# Design review: antibody Fv variants against RBM12

The target was human RNA-binding protein 12 (RBM12).

Target sequence (residues cited without a prefix): FCVYLKGLPFEAENKHVIDFFKKLDIVEDSIYIAYGPNGKATGEGFVEFRNEADYKAALCRHKQYMGNRFIQVHPITK

Starting Fv (heavy chain H: and light chain L:, each numbered sequentially): VH: QVQLVQSGAEVKKPGASVKVSCKASGYTFTSYYMNWVRQAPRQGLEWMGNIQPSEDETRYAQKFKDRVTMTRDTSTSTVYMELSSLRSEDTAVYYCARSGWDTGDVYFDYWGQGTLVTVSS VL: DIVMTQTPLSLSVTPGQPASISCRSSESLLYVDGETYFYWYLHKPGQPPQLLIYLGSNRASGVPDRFSGSGSGTDFTLKISRVEAEDVGVYYCMQSIMLPYTFGGGTKVEIK

Predicted complex (target, then binder):
């Protein structure tokens, strides 16, 4: 139960992803934030949820704010 | 019919607090964000923050975060905005404004009538 | 904070003539989803602001087609093809791509 994240803030860290999905049962070790060759975040990331209910709730947070920017939450099928 | 009705005008002294109410009707109160926007005399519009009534989740503009508190009462479909440590530059008309569930897609489709708050010594 | 700069500050228009209002943002309002988080409002005296244009160029419900929004990225224009007496008021642009939401300083439109 993985989601793909887009539009992540330039300074996004794992703790910001954890806070964005607060009250949901995330697999914290699954959090991935993509960085470019310049060391800056590309705005992409991934995170896994432990159950289907929390995965579906995560998708409802699409276009919710992380800090001062809203982010996209997209499903990944596998 | 969507309607947002605000409390009446207030006169306050510097250092005091004011609490403005916004009563919503004609829609599912918990399905929309409520925003607060103010306009000082001869100035433009300034967003102060919003509240999601279902989750009691608030976001405040950094300028106001130490002085503003937004609350709601779901039983009366009412949002409150309290601004503390008032200064003369806080004299303004304060509007509540509804926006959609998706906070990234903010457009204020319905507005309250406005509440004048005057801060003078 | 994203700064929204409107020009002109005021505009005096003969009824039936066109009007054009510009707004420039300090950062791009185009988001990764392809949407532009930009809006126009009209604030008539004695009334709350009303939405005219949302998400770049879409007219809000009940807004006459003489109003049109255009632009991209950082430069936006509101055009009124034929100004009518009911169009008098202060026009504000706004962005919602980043908190805090910010408005332009306003453009007062009046009939001469």
């Amino acid at each position: 139960f993985c989601v793909y994240l887009k539009g992540l803030p330039f300074e996004a860290e794992n703790k910001h992803v954890i806070d964005f999905f607060k009250k949901l049962d995330i697999v914290e070790d699954s959090i991935y934030i993509a960085y470019g060759p310049n060391g800056k975040a590309t705005g992409e990331g991934f995170v896994e949820f432990r159950n289907e209910a929390d995965y579906k709730a995560a998708l409802c947070r699409h276009k919710q704010y992380m800090g001062n920017r809203f982010i996209q939450v997209h499903p990944i099928t596998k | 019919q969507v309607q947002l009705v605000q409390s009446g005008a207030e006169v306050k002294k510097p250092g005091a607090s004011v609490k403005v109410s916004c009563k919503a009707s004609g829609y599912t109160f918990t399905s929309y964000y409520m925003n607060w926007v103010r306009q000082a005399p001869r100035q433009g519009l300034e967003w102060m923050g919003n509240i999601q009534p279902s989750e009691d989740e608030t976001r405040y503009a950094q300028k106001f975060k130490d002085r503003v508190t937004m609350t709601r009462d779901t039983s009366t479909s009412t949002v409150y905005m309290e601004l503390s440590s008032l200064r003369s530059e806080d004299t303004a008309v304060y509007y509540c404004a509804r926006s959609g569930w998706d906070t990234g897609d903010v457009y204020f489709d319905y507005w309250g009538q406005g509440t004048l708050v005057t801060v003078s010594s | 904070d994203i700064v929204m700069t409107q020009t002109p500050l005021s505009l005096s228009v003969t009824p039936g003539q066109p009007a054009s209002i510009s707004c420039r943002s300090s950062e791009s309002l185009l988001y990764v989803d392809g949407e532009t988080y930009f809006y126009w409002y009209l604030h008539k005296p004695g009334q709350p602001p009303q939405l005219l244009i949302y998400l770049g160029s879409n007219r809000a419900s009940g807004v006459p087609d003489r109003f049109s929004g255009s632009g991209s990225g950082t430069d936006f224009t509101l055009k009124i093809s034929r100004v009518e007496a009911e169009d008098v008021g202060v026009y504000y642009c706004m962005q919602s791509i980043m908190l805090p939401y910010t408005f332009g300083g306003g453009t007062k439109v009046e009939i001469k």

All structures and effects on binding described here were computed, and only experiments could confirm them.

## 1. H:T103→I

H:T103→I, in CDR-H3, was predicted to be damaging relative to the starting design, which remained the running best. The mutation replaced a small hydroxyl-bearing side chain with a larger hydrophobic one. Neither Fv could be placed reliably on the target, so no contact could account for the result.

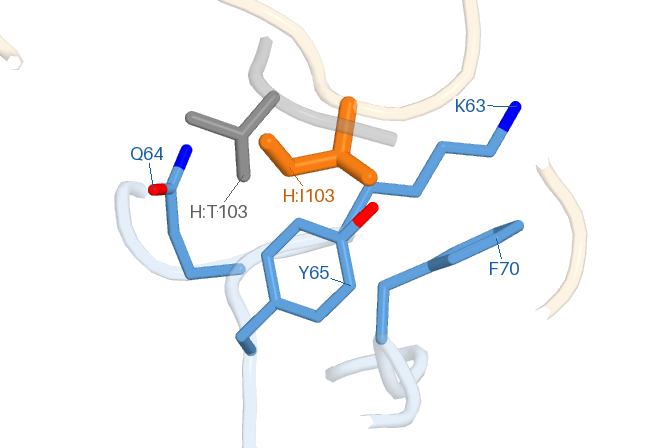
H:T103→I, with the old side chain in gray, the new one in orange and target residues K63, Q64, Y65 and F70 in blue. In every panel, a dashed line is a polar contact in that particular model; the text goes by what most predictions agree on, which may be fewer bonds.

## 2. L:M98→R

Predicted affinity was lower with L:M98→R in CDR-L3, and the mutation was dropped. Arginine put a positive charge where a neutral, flexible side chain had been. With the binding mode uncertain both before and after, it was unclear whether charge or size was responsible.

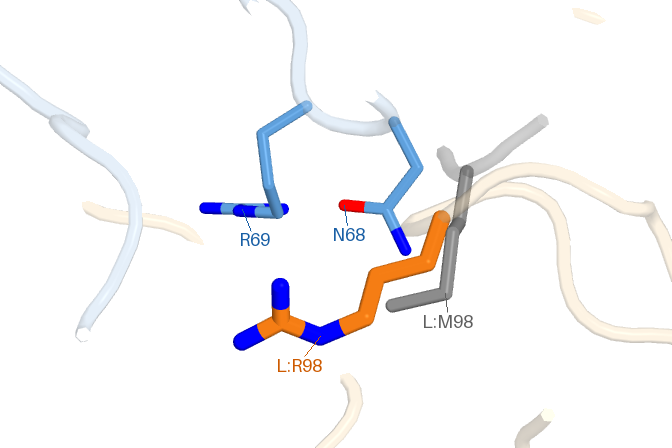
L:M98→R with target residues N68 and R69.

## 3. L:D33→Y/L:Y101→F

The pair L:D33→Y/L:Y101→F had a negative predicted effect, leaving the start as the running best. It exchanged an acid for an aromatic ring in CDR-L1 and removed a hydroxyl from CDR-L3. There was again no dependable model of the complex, and the loss could not be assigned to either mutation.

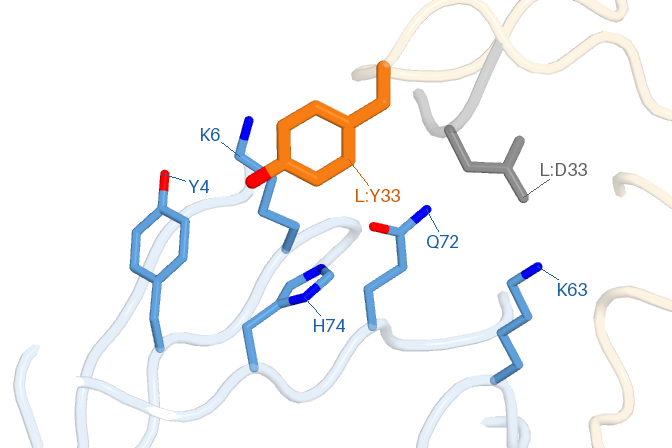
L:D33→Y with target residues Y4, K6, K63, Q72 and H74.

## 4. H:N50→M/L:M98→Q

H:N50→M/L:M98→Q was predicted to be advantageous and became the running best. Unlike the start, this variant adopted a credible position on the target. H:M50 in CDR-H2 lay against Y65, a strand residue, while L:Q98 in CDR-L3 rested on N68 and R69 and hydrogen-bonded to R69.

Methionine offers an aromatic ring a pliable, nonpolar surface, and glutamine can accept a hydrogen bond from arginine. The nearby R69 might also have disfavored the positive charge of variant 2. Both mutations were chemically plausible, but neither was tested alone, so neither could take the credit.

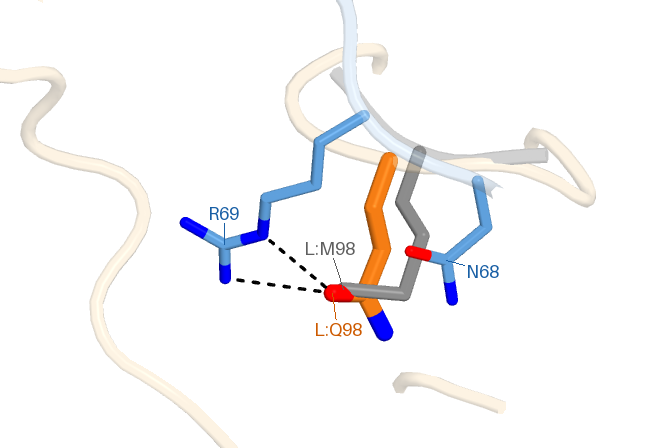
L:M98→Q with target residues N68 and R69.

## 5. H:Y33→Q

In CDR-H1, H:Y33→Q was predicted to be tolerated, with no clear gain, and was not kept. The tyrosine had leaned on Y65, whereas glutamine found no lasting partner. Elsewhere, H:E55 formed a salt bridge with R61, H:D105 met K63, and the packing of H:W101 shifted from Q64 to H62. These changes may have offset the loss, or the ring may have contributed little.

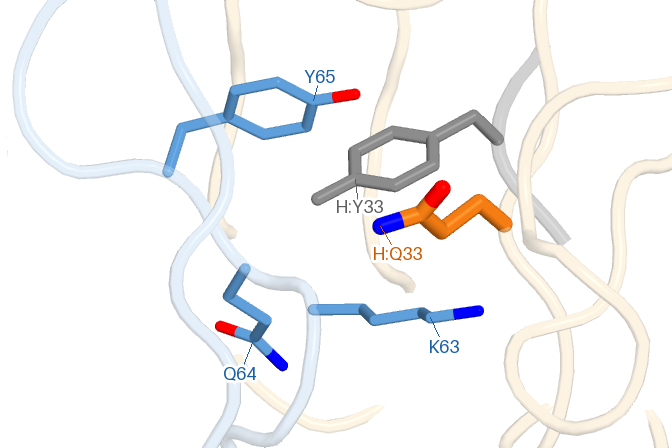
H:Y33→Q with target residues K63, Q64 and Y65.

## 6. H:G104→Q

H:G104→Q left predicted affinity about the same, so glycine stayed in CDR-H3. It had only grazed K63, and the longer glutamine made no consistent contact. A salt bridge from H:D105 to K63 appeared and L:V32 reached G7, while L:Q98 came away from N68. The position apparently had room for a side chain but offered this one nothing to hold.

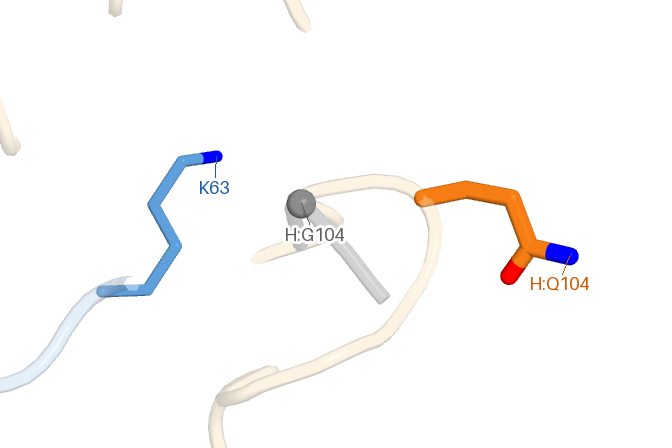
H:G104→Q with target residue K63.

## 7. H:V106→Y

Predicted affinity was higher with H:V106→Y in CDR-H3, which was carried forward. Valine had touched only F70. Tyrosine packed against both Y65 and F70 and hydrogen-bonded to the backbone of K63. H:W101 also gained a backbone hydrogen bond to Q64, although L:D33 lost its bond to Q72.

The larger ring probably helped by spanning target aromatics that valine was too short to bridge. This variant alone did not separate the value of the ring from that of its hydroxyl.

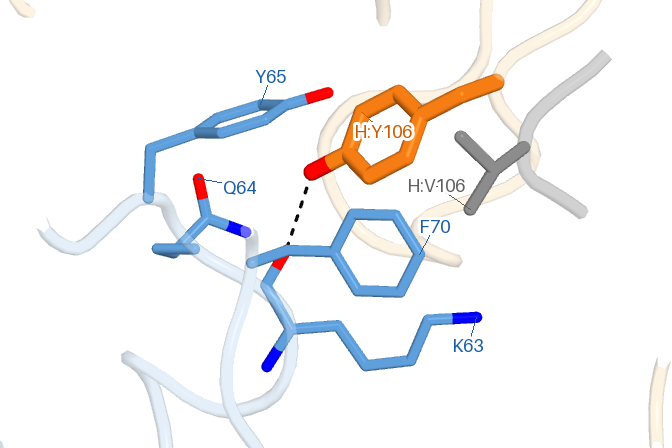
H:V106→Y with target residues K63, Q64, Y65 and F70.

## 8. L:L99→Y

The predicted effect of L:L99→Y in CDR-L3 was strongly negative, and leucine was retained. It had nestled against Y65 and the loop residue N68, with a hydrogen bond joining its backbone to that of N68. With tyrosine, the Fv no longer had a well-defined placement. The bulkier, rigid ring may have crowded this site and disrupted the backbone pairing, though no reliable structure showed this.

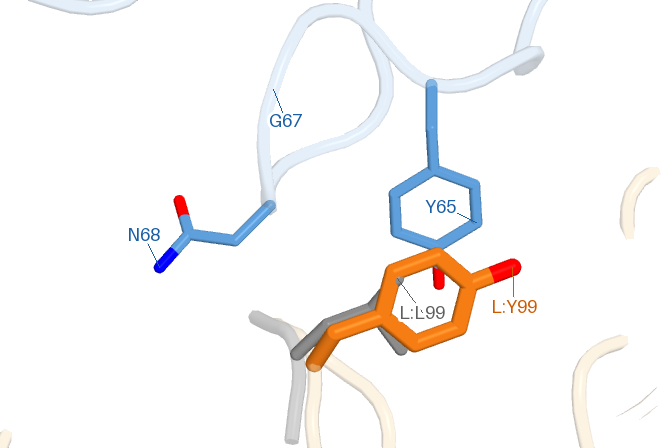
L:L99→Y with target residues Y65, G67 and N68.

## 9. L:V32→I

L:V32→I in CDR-L1 was predicted to be neutral, and the running best stood. Isoleucine sat against K6 and Q72 just as valine had. H:E57 picked up a salt bridge with K22, and L:Y31 lost touch with G7. Extra hydrocarbon seemed to offer little beside these polar target side chains.

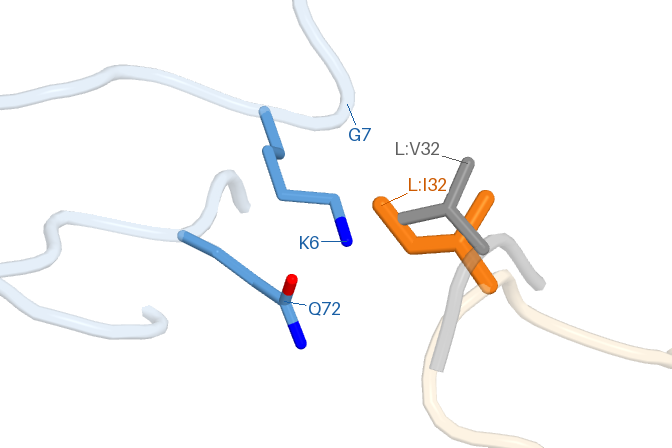
L:V32→I with target residues K6, G7 and Q72.

## 10. H:W101→N

With H:W101→N in CDR-H3, predicted affinity was essentially unchanged, and the mutation was not adopted. Asparagine preserved the backbone hydrogen bond to Q64 and replaced tryptophan's packing on that residue with a side-chain hydrogen bond. The bonds from H:R59 to the Y65 backbone and from the H:G104 backbone to K63 disappeared, as did the packing of L:Q98 against R69. A large ring therefore looked dispensable here, perhaps because an amide also suits Q64.

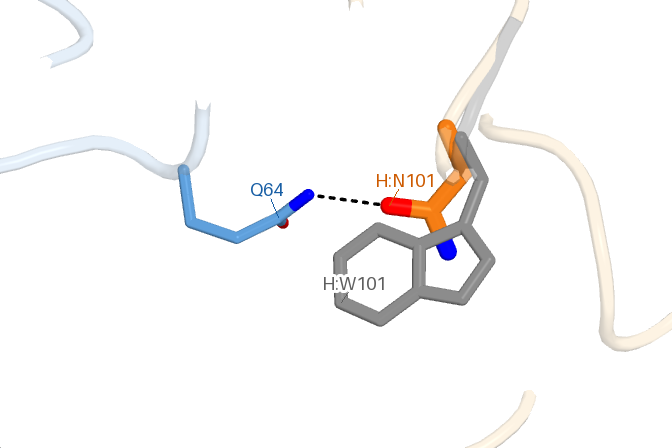
H:W101→N with target residue Q64.

## 11. L:V32→T

L:V32→T had a positive predicted effect and joined the running best. Where valine had simply packed against K6 and Q72, threonine kept the K6 packing, hydrogen-bonded to Q72 and used its backbone to bond to K6. The gain came despite the loss of the H:R59 bond to the Y65 backbone and of L:Q98 packing against R69.

Threonine resembles valine in shape but carries a hydroxyl in place of a methyl group. Set beside the neutral isoleucine variant, this suggested that the site rewarded hydrogen bonding more than bulk.

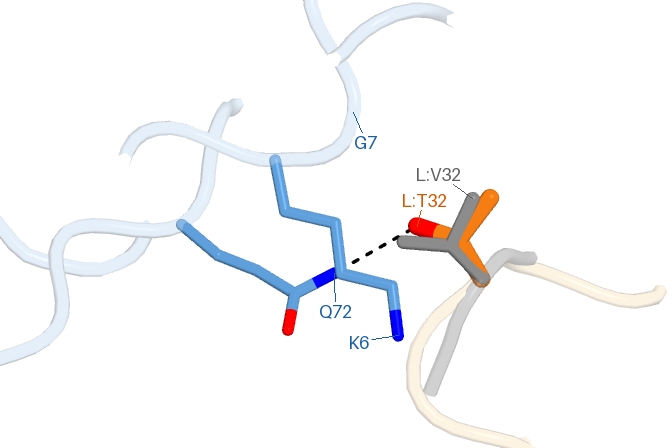
L:V32→T with target residues K6, G7 and Q72.

## 12. H:Y106→H/L:Q98→T

The combination H:Y106→H/L:Q98→T was predicted to be tolerated but did not displace the running best. Histidine maintained the packing on Y65 and F70 and the bond to the K63 backbone, and added a hydrogen bond to Y65. At L:98, a bond to R69 gave way to one with the N68 backbone.

Elsewhere, H:Y33 bonded to Q64, H:R59 regained the Y65 backbone and L:D33 formed a salt bridge with K63, while H:G104 lost its bond to K63. Each replacement plausibly filled its predecessor's role, although opposing effects could have cancelled.

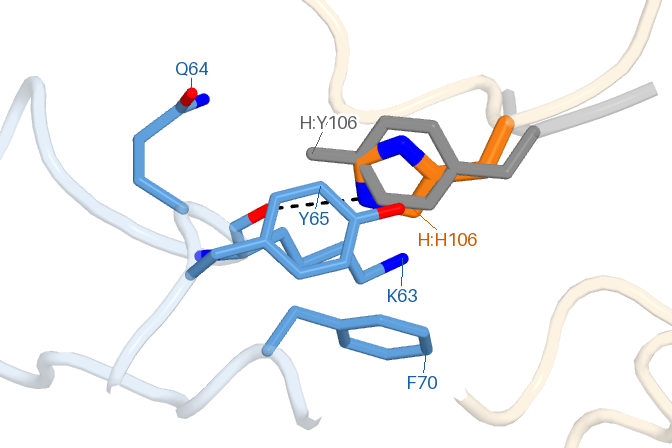
H:Y106→H with target residues K63, Q64, Y65 and F70.

## 13. H:Y106→F

H:Y106→F made no appreciable difference to predicted affinity, and tyrosine stayed. Phenylalanine packed against K63, Y65 and F70 but lacked the hydroxyl to bond to the K63 backbone. H:W101 lost its hydrogen bonding to Q64, while H:R59 bonded to the Y65 backbone and L:D33 paired with the charge of K63. Together with the valine and histidine results, this pointed to the ring as the likely source of the gain in variant 7.

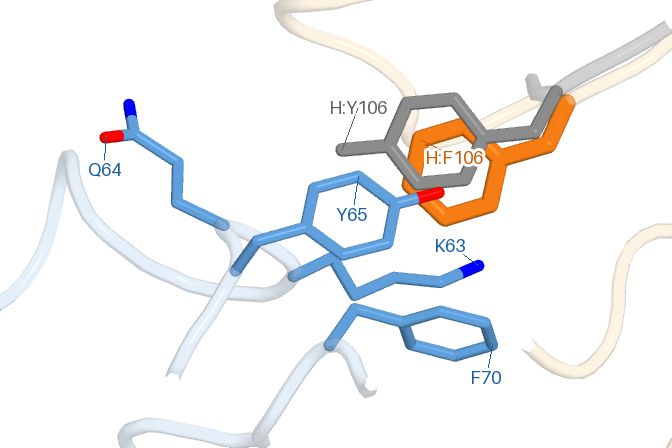
H:Y106→F with target residues K63, Q64, Y65 and F70.

## 14. L:Y37→L

Predicted affinity was far lower with L:Y37→L in CDR-L1, which was discarded. Tyrosine had packed against K63 and F70 and hydrogen-bonded to K63, whereas leucine reached only F70. H:W101 also lost both its packing and its hydrogen bonding with Q64. New contacts from H:Y33 to Q64, H:E55 to R61 and H:R59 to the Y65 backbone did not compensate. Tyrosine's reach and polar tip probably secured K63 and may have helped keep CDR-H3 seated.

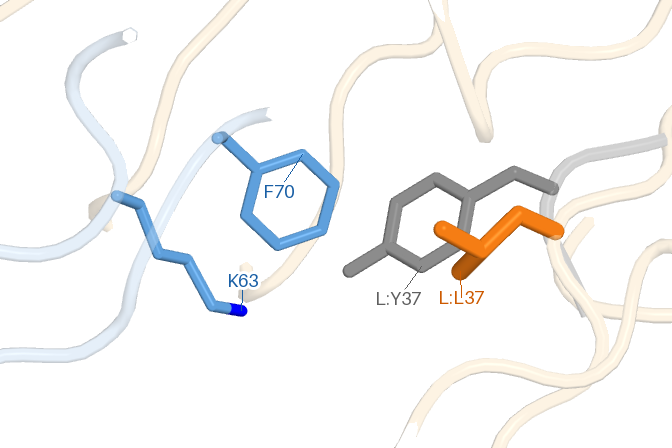
L:Y37→L with target residues K63 and F70.

## Final design

Variant 11 was the best overall, carrying H:N50→M/H:V106→Y/L:V32→T/L:M98→Q. Its predicted affinity was far higher than that of the start, and its interface was modelled with moderate confidence.

Final sequence: VH: QVQLVQSGAEVKKPGASVKVSCKASGYTFTSYYMNWVRQAPRQGLEWMGMIQPSEDETRYAQKFKDRVTMTRDTSTSTVYMELSSLRSEDTAVYYCARSGWDTGDYYFDYWGQGTLVTVSS VL: DIVMTQTPLSLSVTPGQPASISCRSSESLLYTDGETYFYWYLHKPGQPPQLLIYLGSNRASGVPDRFSGSGSGTDFTLKISRVEAEDVGVYYCMQSIQLPYTFGGGTKVEIK

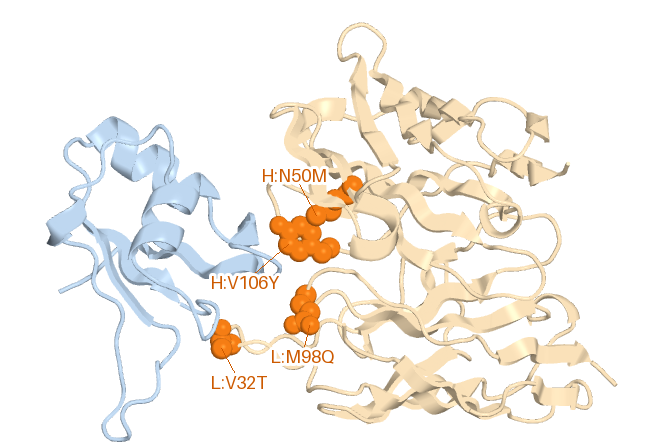
The final complex, with the target in pale blue, the Fv in pale orange and the side chains that differ from the start as orange spheres.

## What this target wants from a binder

The predictions favored aromatic and hydrophobic packing around the target's strand residues Y65 and F70. H:M50 and L:L99 met Y65, L:Y31 and L:Y37 met F70, and a ring at H:106 spanned both. Tyrosine and phenylalanine served about equally there, as did histidine within a double mutation. H:R59 added packing on Y65 and a bond to the G67 backbone, and L:Y101 hydrogen-bonded to Y65.

Around this core, the models favored neutral hydrogen-bonding side chains: tyrosine at L:37 for K63, threonine at L:32 for K6 and Q72, and probably glutamine or threonine at L:98 near N68 and R69. H:33, H:101 and H:104 each accepted an amide without predicted benefit.

The changes to avoid most were enlarging L:L99 to tyrosine and reducing L:Y37 to leucine. Isoleucine at H:103, arginine at L:98 and L:D33→Y/L:Y101→F were also predicted to be damaging, though they were tested only in the starting design. New salt bridges appeared in several variants, but none of those variants had clearly higher predicted affinity.